User: The target is a type II toxin-antitoxin system VapC family toxin from Treponema sp.

Target sequence: MQSIYLLDTNIVSEITKLKPEQKVLNRIYKARNISCISSVGFDEMLYGVKKLPSCKKKDDLFSFCVDFIQSNFEIVPFDLHASWIHSDIRQRLESKGKKAPLADSMIAATAIANNLVLVTRNTKDFDEIKEVSTLMVENWFE

Starting minibinder: MERLINATELYAGKLAEFRAAMRRNGNIPAFEIAMFQVQLFRIATEVDLAAQQEIDRQTGRPPSHN

Structure prediction before any mutation:
Amino acid sequence: MQSIYLLDTNIVSEITKLKPEQKVLNRIYKARNISCISSVGFDEMLYGVKKLPSCKKKDDLFSFCVDFIQSNFEIVPFDLHASWIHSDIRQRLESKGKKAPLADSMIAATAIANNLVLVTRNTKDFDEIKEVSTLMVENWFE
Amino acid sequence: MERLINATELYAGKLAEFRAAMRRNGNIPAFEIAMFQVQLFRIATEVDLAAQQEIDRQTGRPPSHN
Repeated sequence: MQSIYLLDTNIVSEITKLKPEQKVLNRIYKARNISCISSVGFDEMLYGVKKLPSCKKKDDLFSFCVDFIQSNFEIVPFDLHASWIHSDIRQRLESKGKKAPLADSMIAATAIANNLVLVTRNTKDFDEIKEVSTLMVENWFE
Repeated sequence: MERLINATELYAGKLAEFRAAMRRNGNIPAFEIAMFQVQLFRIATEVDLAAQQEIDRQTGRPPSHN
């Protein structure tokens, strides 16, 4: 089945929250078979977990990344097609005197290259990228 | 003590949801079981942290690493 959604880690990590927003969990469940995760987003999540001091919370979050995410979602790579799109996005932003965090623009390029809708809690982080690309963005907390 | 009470109430509530889902349907999808498992792990960690915090308070020990 072809995926429709590229889930940002701040959406899928809602499953790990002490008091999660239930409507977000319901959307993740309903869309589970048409959703995927960017390798760039996965990398950033792993880095964030690996930075934590040794504790049970770190172990639980590491297990979430390895066991839950990898077992249930396709991890979409940043590939050559995404590279072409990403370089265009970076050049267009720079020509407007703007700059996005590298990870965000790479995630956006991955979504565009694969005809996916990016799902994120932080839609404002992608506003400038949307101005210079065909990026489609949704926020499931709304 | 309030943190521990709240954490144990969250755990009881989540476990009740999981049991209800299993009993009502008789066959609950693996993805949903996995989601409940992740959520229960998170709450169990909070119970552990809250319990240790209360033990430390009663015994005068410095807070342990979270």

All structures and outcomes here are computed predictions, not measurements.

For round 1, should the binder mutations M35I/T45Y/H65I be considered a gain-of-binding variant?

Model: No, a large loss is predicted, with no reliable bound arrangement. In the starting binder, M35 lies against target I15, L25, Y29 and F68, while T45 touches target K56 and hydrogen-bonds to D60. Branched isoleucine and bulky tyrosine may fit these sites poorly. Binder H65 has no steady contact to lose.

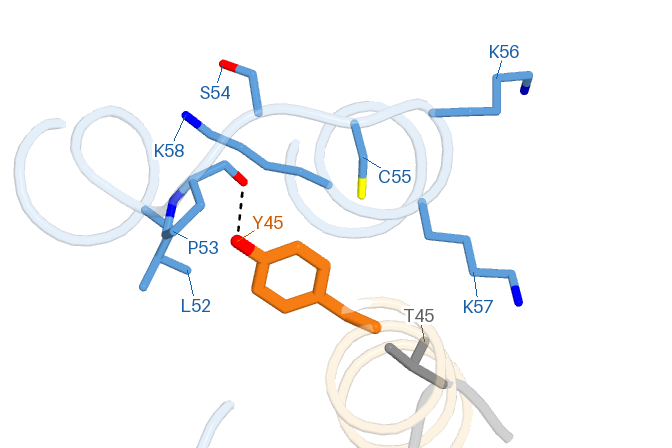
T45Y near target C55, K56 and K57, with the old side chain gray, the new one orange and target residues blue. Only one of the repeated predictions is pictured each time, with dashes for its possible hydrogen bonds; some don't hold up in repeat predictions, and the text doesn't count them.

User: In round 2, would V38A/E46D/N66D hurt how this binder sticks to the target?

Model: Yes, it's predicted to hurt badly, leaving the binder's placement uncertain. Binder V38 covers target I15, T16, F64 and F68, and alanine probably underfills that largely hydrophobic patch. Shortening binder E46 could also weaken its contact with target L18, whereas binder N66 only grazes target C55.

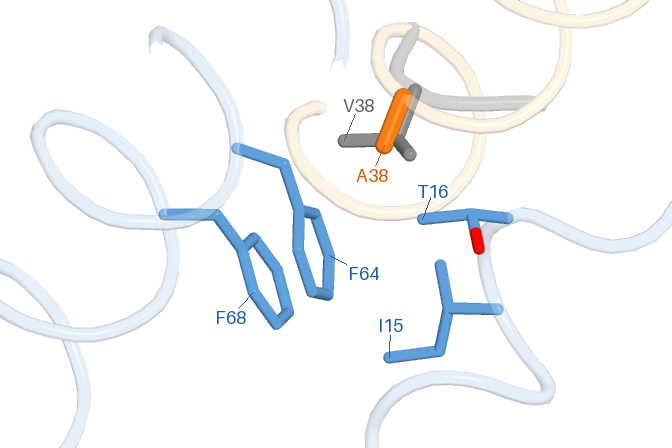
V38A with target I15, T16, F64 and F68.

User: For round 3, explain whether L10E/E46A gains or loses affinity.

Model: It loses much of its predicted affinity, and no dependable complex emerges. Binder L10, on the first helix, rests against target L18 and K19, and binder E46, on the second, also meets L18. Adding charge to one and trimming the other plausibly strips cover from that target leucine.

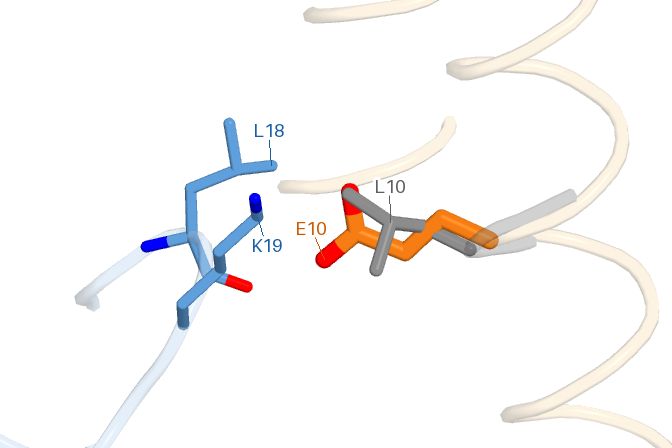
L10E laid onto the earlier design's pose, with target L18 and K19.

User: Classify round 4's A34Q/V38I/F41R as affinity-enhancing, affinity-reducing or neutral.

Model: Affinity-enhancing in the prediction, so it becomes the parent sequence. Binder Q34 keeps alanine's contact with target F68, and its amide adds a hydrogen bond to N72. Binder I38 brings more hydrophobic bulk to the patch valine covered. Binder R41 settles against the oppositely charged target D60, which F41 only brushed. Any of these may contribute, though binder T45 loses its links to target K56 and D60.

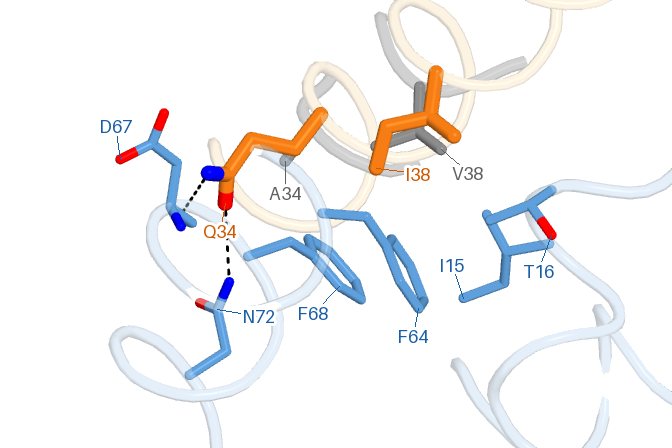
V38I and A34Q with target I15, T16, F64, F68 and N72.

User: Does K14N/F31Q/M35Y count as a gain of binding in round 5?

Model: No, predicted binding falls far below the parent sequence, and the binder cannot be placed reliably. Binder F31 nestles among target I28, Y29, R32, F68, N72 and F73, where polar glutamine probably cannot replace an aromatic ring. Tyrosine may be too rigid for binder M35's neighboring site. Binder K14 only skims target Q22.

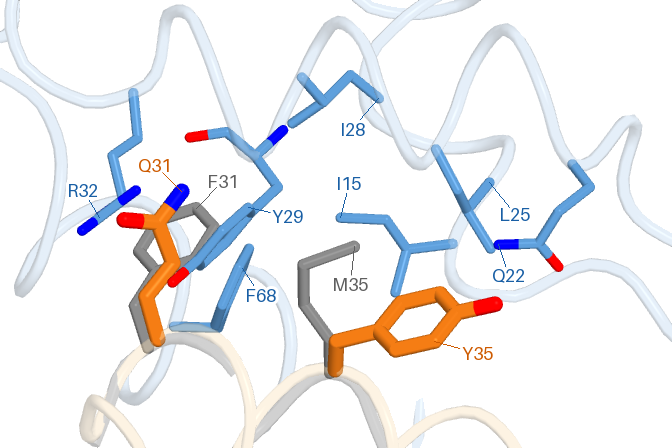
F31Q and M35Y laid onto the earlier design's pose, with target I15, L25, I28, Y29 and F68.

User: Would P29D/I38V hurt binding in round 6?

Model: No, likely no real effect is the prediction, and the parent sequence stays. In a binder loop, P29 only grazes target Y29 and R32, whereas D29 leans on Y29 and forms a salt bridge with R32. Binder V38 reaches the same residues as isoleucine, and binder T45 regains its hydrogen bond to target D60. The mutations may offset each other, or both may matter little.

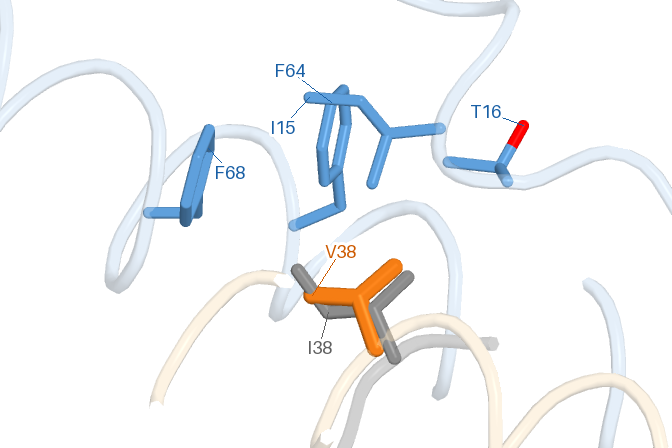
I38V with target I15, T16, F64 and F68.

User: In round 7, does E17D/Q34F gain or lose affinity against the parent sequence?

Model: It loses predicted affinity. Binder F34 touches target D67 and F68 but cannot make glutamine's hydrogen bond to N72, suggesting that this site favors a polar partner. Binder E17's faint contact with target Q22 also disappears with the shorter aspartate.

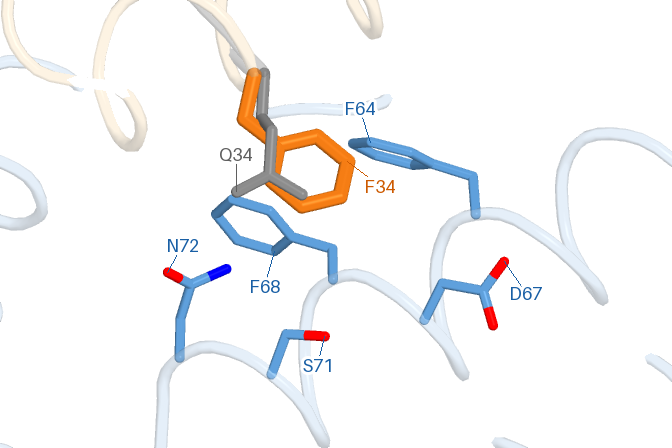
Q34F with target D67, F68 and N72.

User: How would you classify P29D/R42F in round 8?

Model: As affinity-enhancing in the prediction, and both mutations join the parent sequence. Binder R42 touches target L18, whereas F42 lies against T16, D60 and L61, plausibly giving that leucine a hydrophobic partner. Binder D29 again contacts target Y29 and salt-bridges to R32, now also hydrogen-bonding to Y29. Binder T45 recovers its links to target K56 and D60. Round 6's neutral result with P29D hints that R42F matters, but neither mutation appears alone.

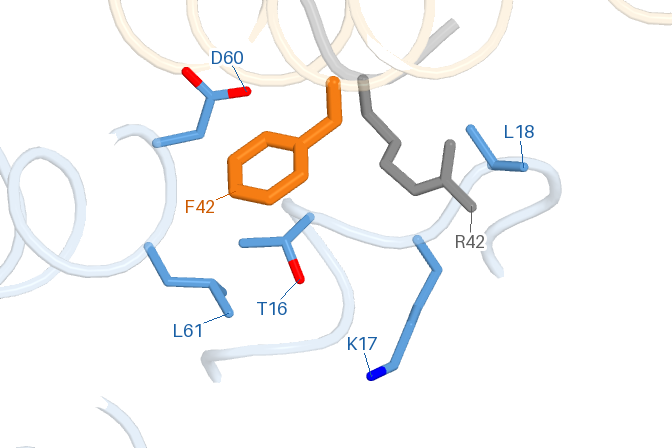
R42F with target T16, L18, D60 and L61.

User: Should round 9's E2K/D48E/L49A be considered a gain-of-binding variant?

Model: No, predicted binding is neutral, so the parent sequence is kept. Binder positions 2 and 49 have no steady target contact before or after. The longer binder E48 reaches target K56, and binder T45 picks up K57, but these additions seem to count for little.

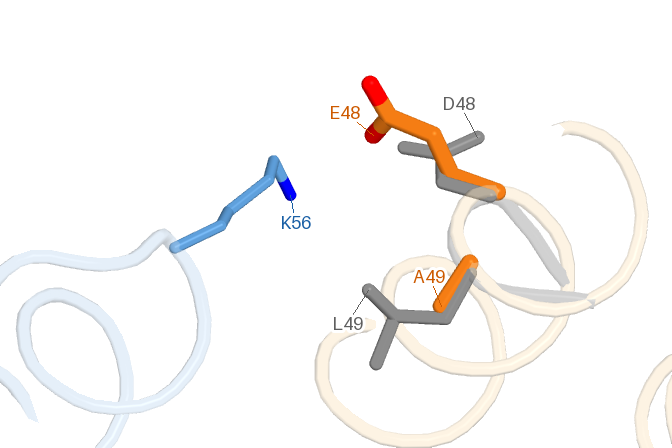
D48E and L49A with target K56.

User: Would Q52K/Q58R hurt the interaction in round 10?

Model: No, little change is expected, and neither mutation is adopted. Both binder positions lie farther along the second helix without steady target contact, so the new positive charges apparently have nothing to engage.

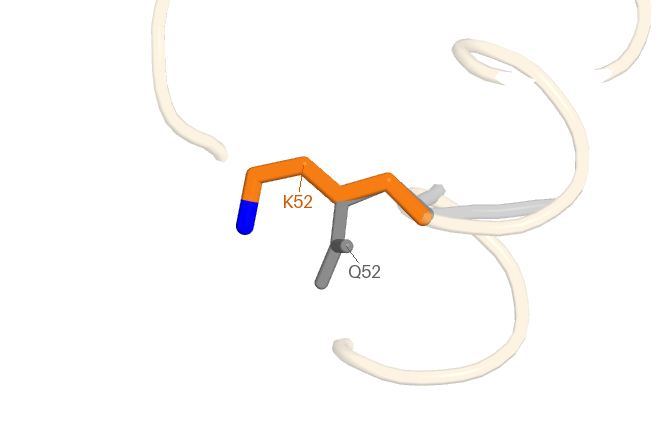
Q52K, with no target residue close enough to draw.

User: For round 11, explain whether L10S/F31L/E46P gains or loses affinity.

Model: It loses a great deal of predicted affinity. Binder S10 gives up leucine's contact with target K19, and binder L31 misses target I28 and F73, which phenylalanine reaches. Binder P46 still touches target L18, but proline tends to distort helices. Next door, binder T45 trades its hydrogen bond to target D60 for one to K56. A new hydrogen bond from binder Q34 to the backbone of target D67 does not make up the difference.

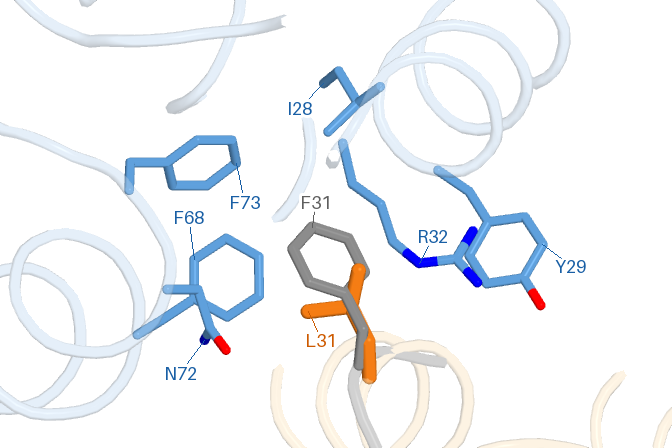
F31L with target I28, Y29, R32, F68, N72 and F73.

User: Is round 12's E32A/M35E/F42I affinity-enhancing, affinity-reducing or neutral?

Model: Affinity-reducing, according to the prediction. Binder E35 retains only target F68 from methionine's contacts, probably because charge suits this hydrophobic site poorly. Binder A32 largely lets go of target Y29, and binder I42 misses target L61. The loosening spreads: binder F31 loses target I28, and binder I38 loses target I15 and F68.

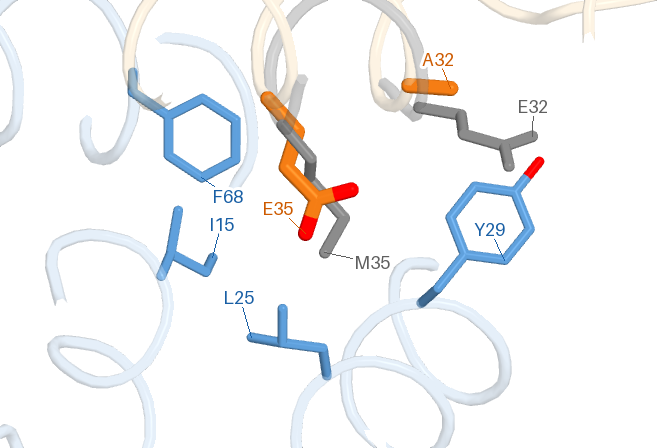
M35E and E32A with target I15, L25, Y29 and F68.

User: In round 13, is E32Y/F42H/T45Y a gain-of-binding variant?

Model: No, it is predicted to lose binding heavily. Binder Y32 touches target Y29 just as glutamate does. The more polar binder H42 keeps target T16 and L61 but loses D60. Binder Y45 lies along target K56 and K57 without threonine's hydrogen bond to D60. Losing those links to D60 may contribute, though the contacts don't fully explain so large a drop.

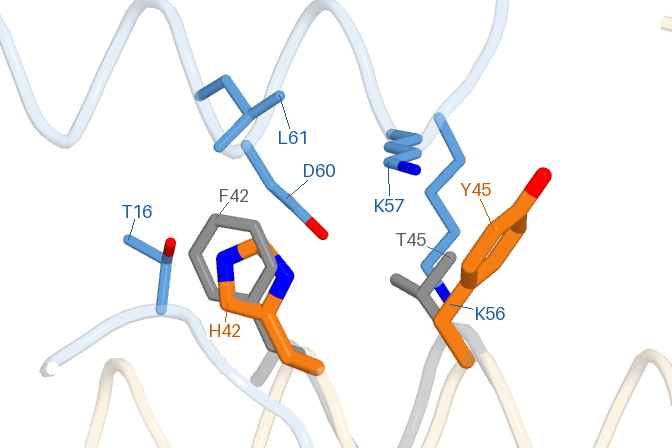
F42H and T45Y with target T16, K56, K57, D60 and L61.

User: Would D48E/D56E hurt how the binder sticks in round 14?

Model: No, the prediction shows no real effect, and the parent sequence stands. Binder position 56 has no steady contact as either acid. Binder E48 again reaches target K56, which D48 does not, reinforcing the impression that this peripheral contact adds little.

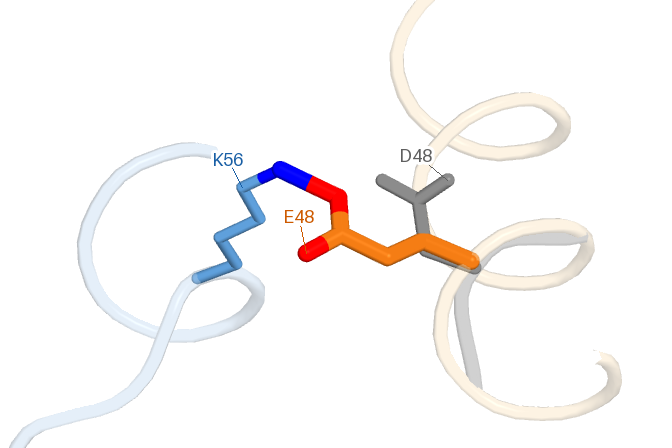
D48E with target K56.

User: Does R41A/F42W gain or lose affinity in round 15?

Model: It loses affinity in the modelled complex. Binder W42 keeps phenylalanine's contacts and adds target K57, but binder A41 abandons target D60. The hydrogen bonds from binder T45 to target D60 and from binder D29 to target Y29 also vanish. The missing arginine, the larger ring or both could be responsible.

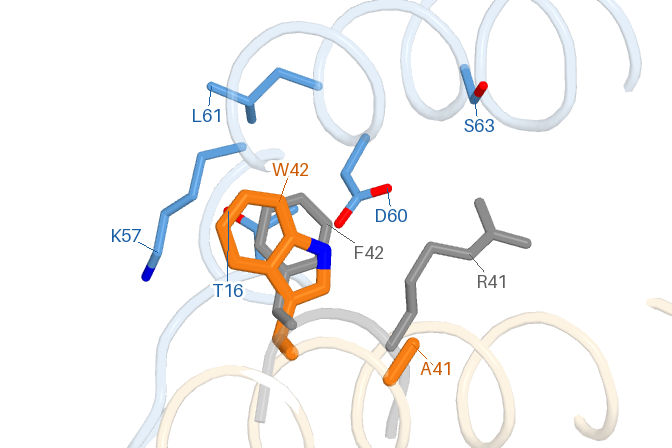
F42W and R41A with target T16, K57, D60 and L61.

User: Classify D29E/F31L/E46I for round 16.

Model: Strongly affinity-reducing in the prediction, with no trustworthy bound structure. Lengthening binder D29 may upset its bonds to target Y29 and R32, and isoleucine replaces binder E46 beside target L18. F31L, which shrank the footprint in round 11, is again suspect, but both rounds also alter binder position 46.

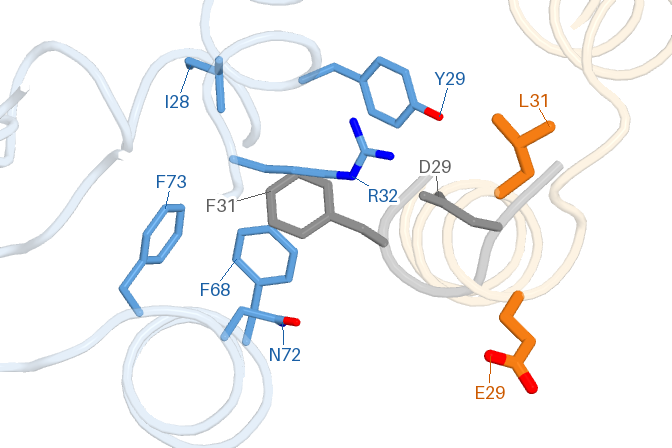
F31L and D29E laid onto the earlier design's pose, with target I28, Y29, R32 and F73.

User: Should M35L/E46Y be considered a gain of binding in round 17?

Model: No, it is predicted to lose binding. Binder L35 keeps target I15 and F68 but misses L25 and Y29, and binder F31 loses target I28. Methionine's length and flexibility may therefore matter beyond its hydrophobicity. Binder Y46 still touches target L18, leaving its share unclear.

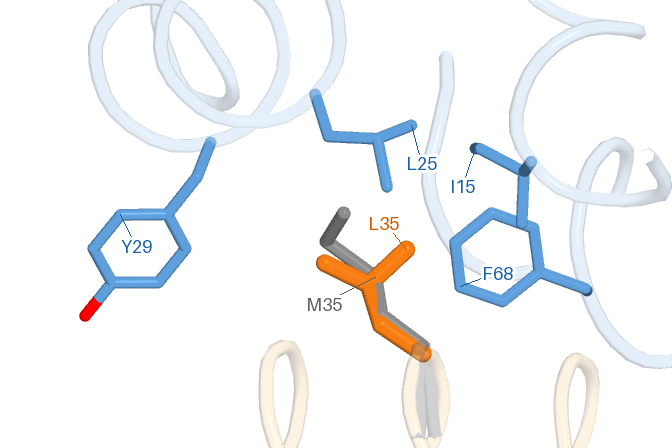
M35L with target I15, L25, Y29 and F68.

User: Which design is best overall?

Model: The round 8 design, carrying P29D/A34Q/V38I/F41R/R42F, has a confidently modelled interface and is predicted to bind far better than the start.

Its sequence is: MERLINATELYAGKLAEFRAAMRRNGNIDAFEIQMFQIQLRFIATEVDLAAQQEIDRQTGRPPSHN

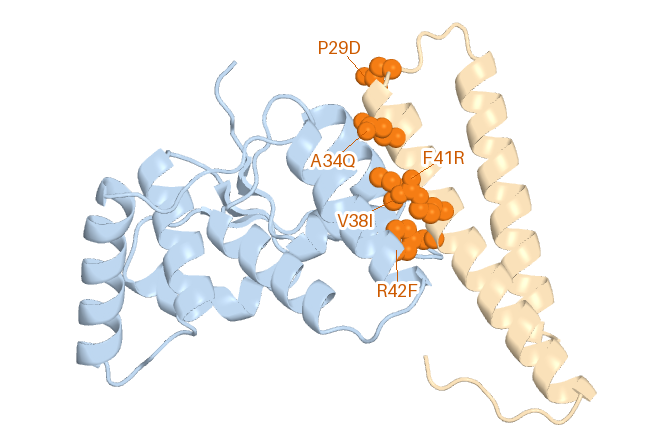
The whole final complex, with the target pale blue, the binder pale orange and side chains that differ from the start as orange spheres.

User: What does this target want from a binder?

Model: The predictions favor a hydrophobic stripe along the binder's second helix: aromatic F31 reaching target I28 and F73, flexible M35 spanning I15, L25, Y29 and F68, isoleucine or valine at 38 over F64 and F68, and F42 against T16 and L61.

Around it, they favor polar partners: binder D29 for target Y29 and R32, binder Q34 for target N72, and binder R41 and T45 for target D60. Binder L10 by target K19, E32 by target Y29 and E46 by target L18 seem worth keeping, since every variant replacing them fares worse. Binder Q39 and I43 touch target I15 and L18 but are never varied.

The predictions discourage shrinking the stripe or making it polar, and putting tyrosine at binder position 45, while the mutations at 2, 48, 49, 52, 56 and 58 change little. Because mutations always come in groups, each single-position preference remains an inference.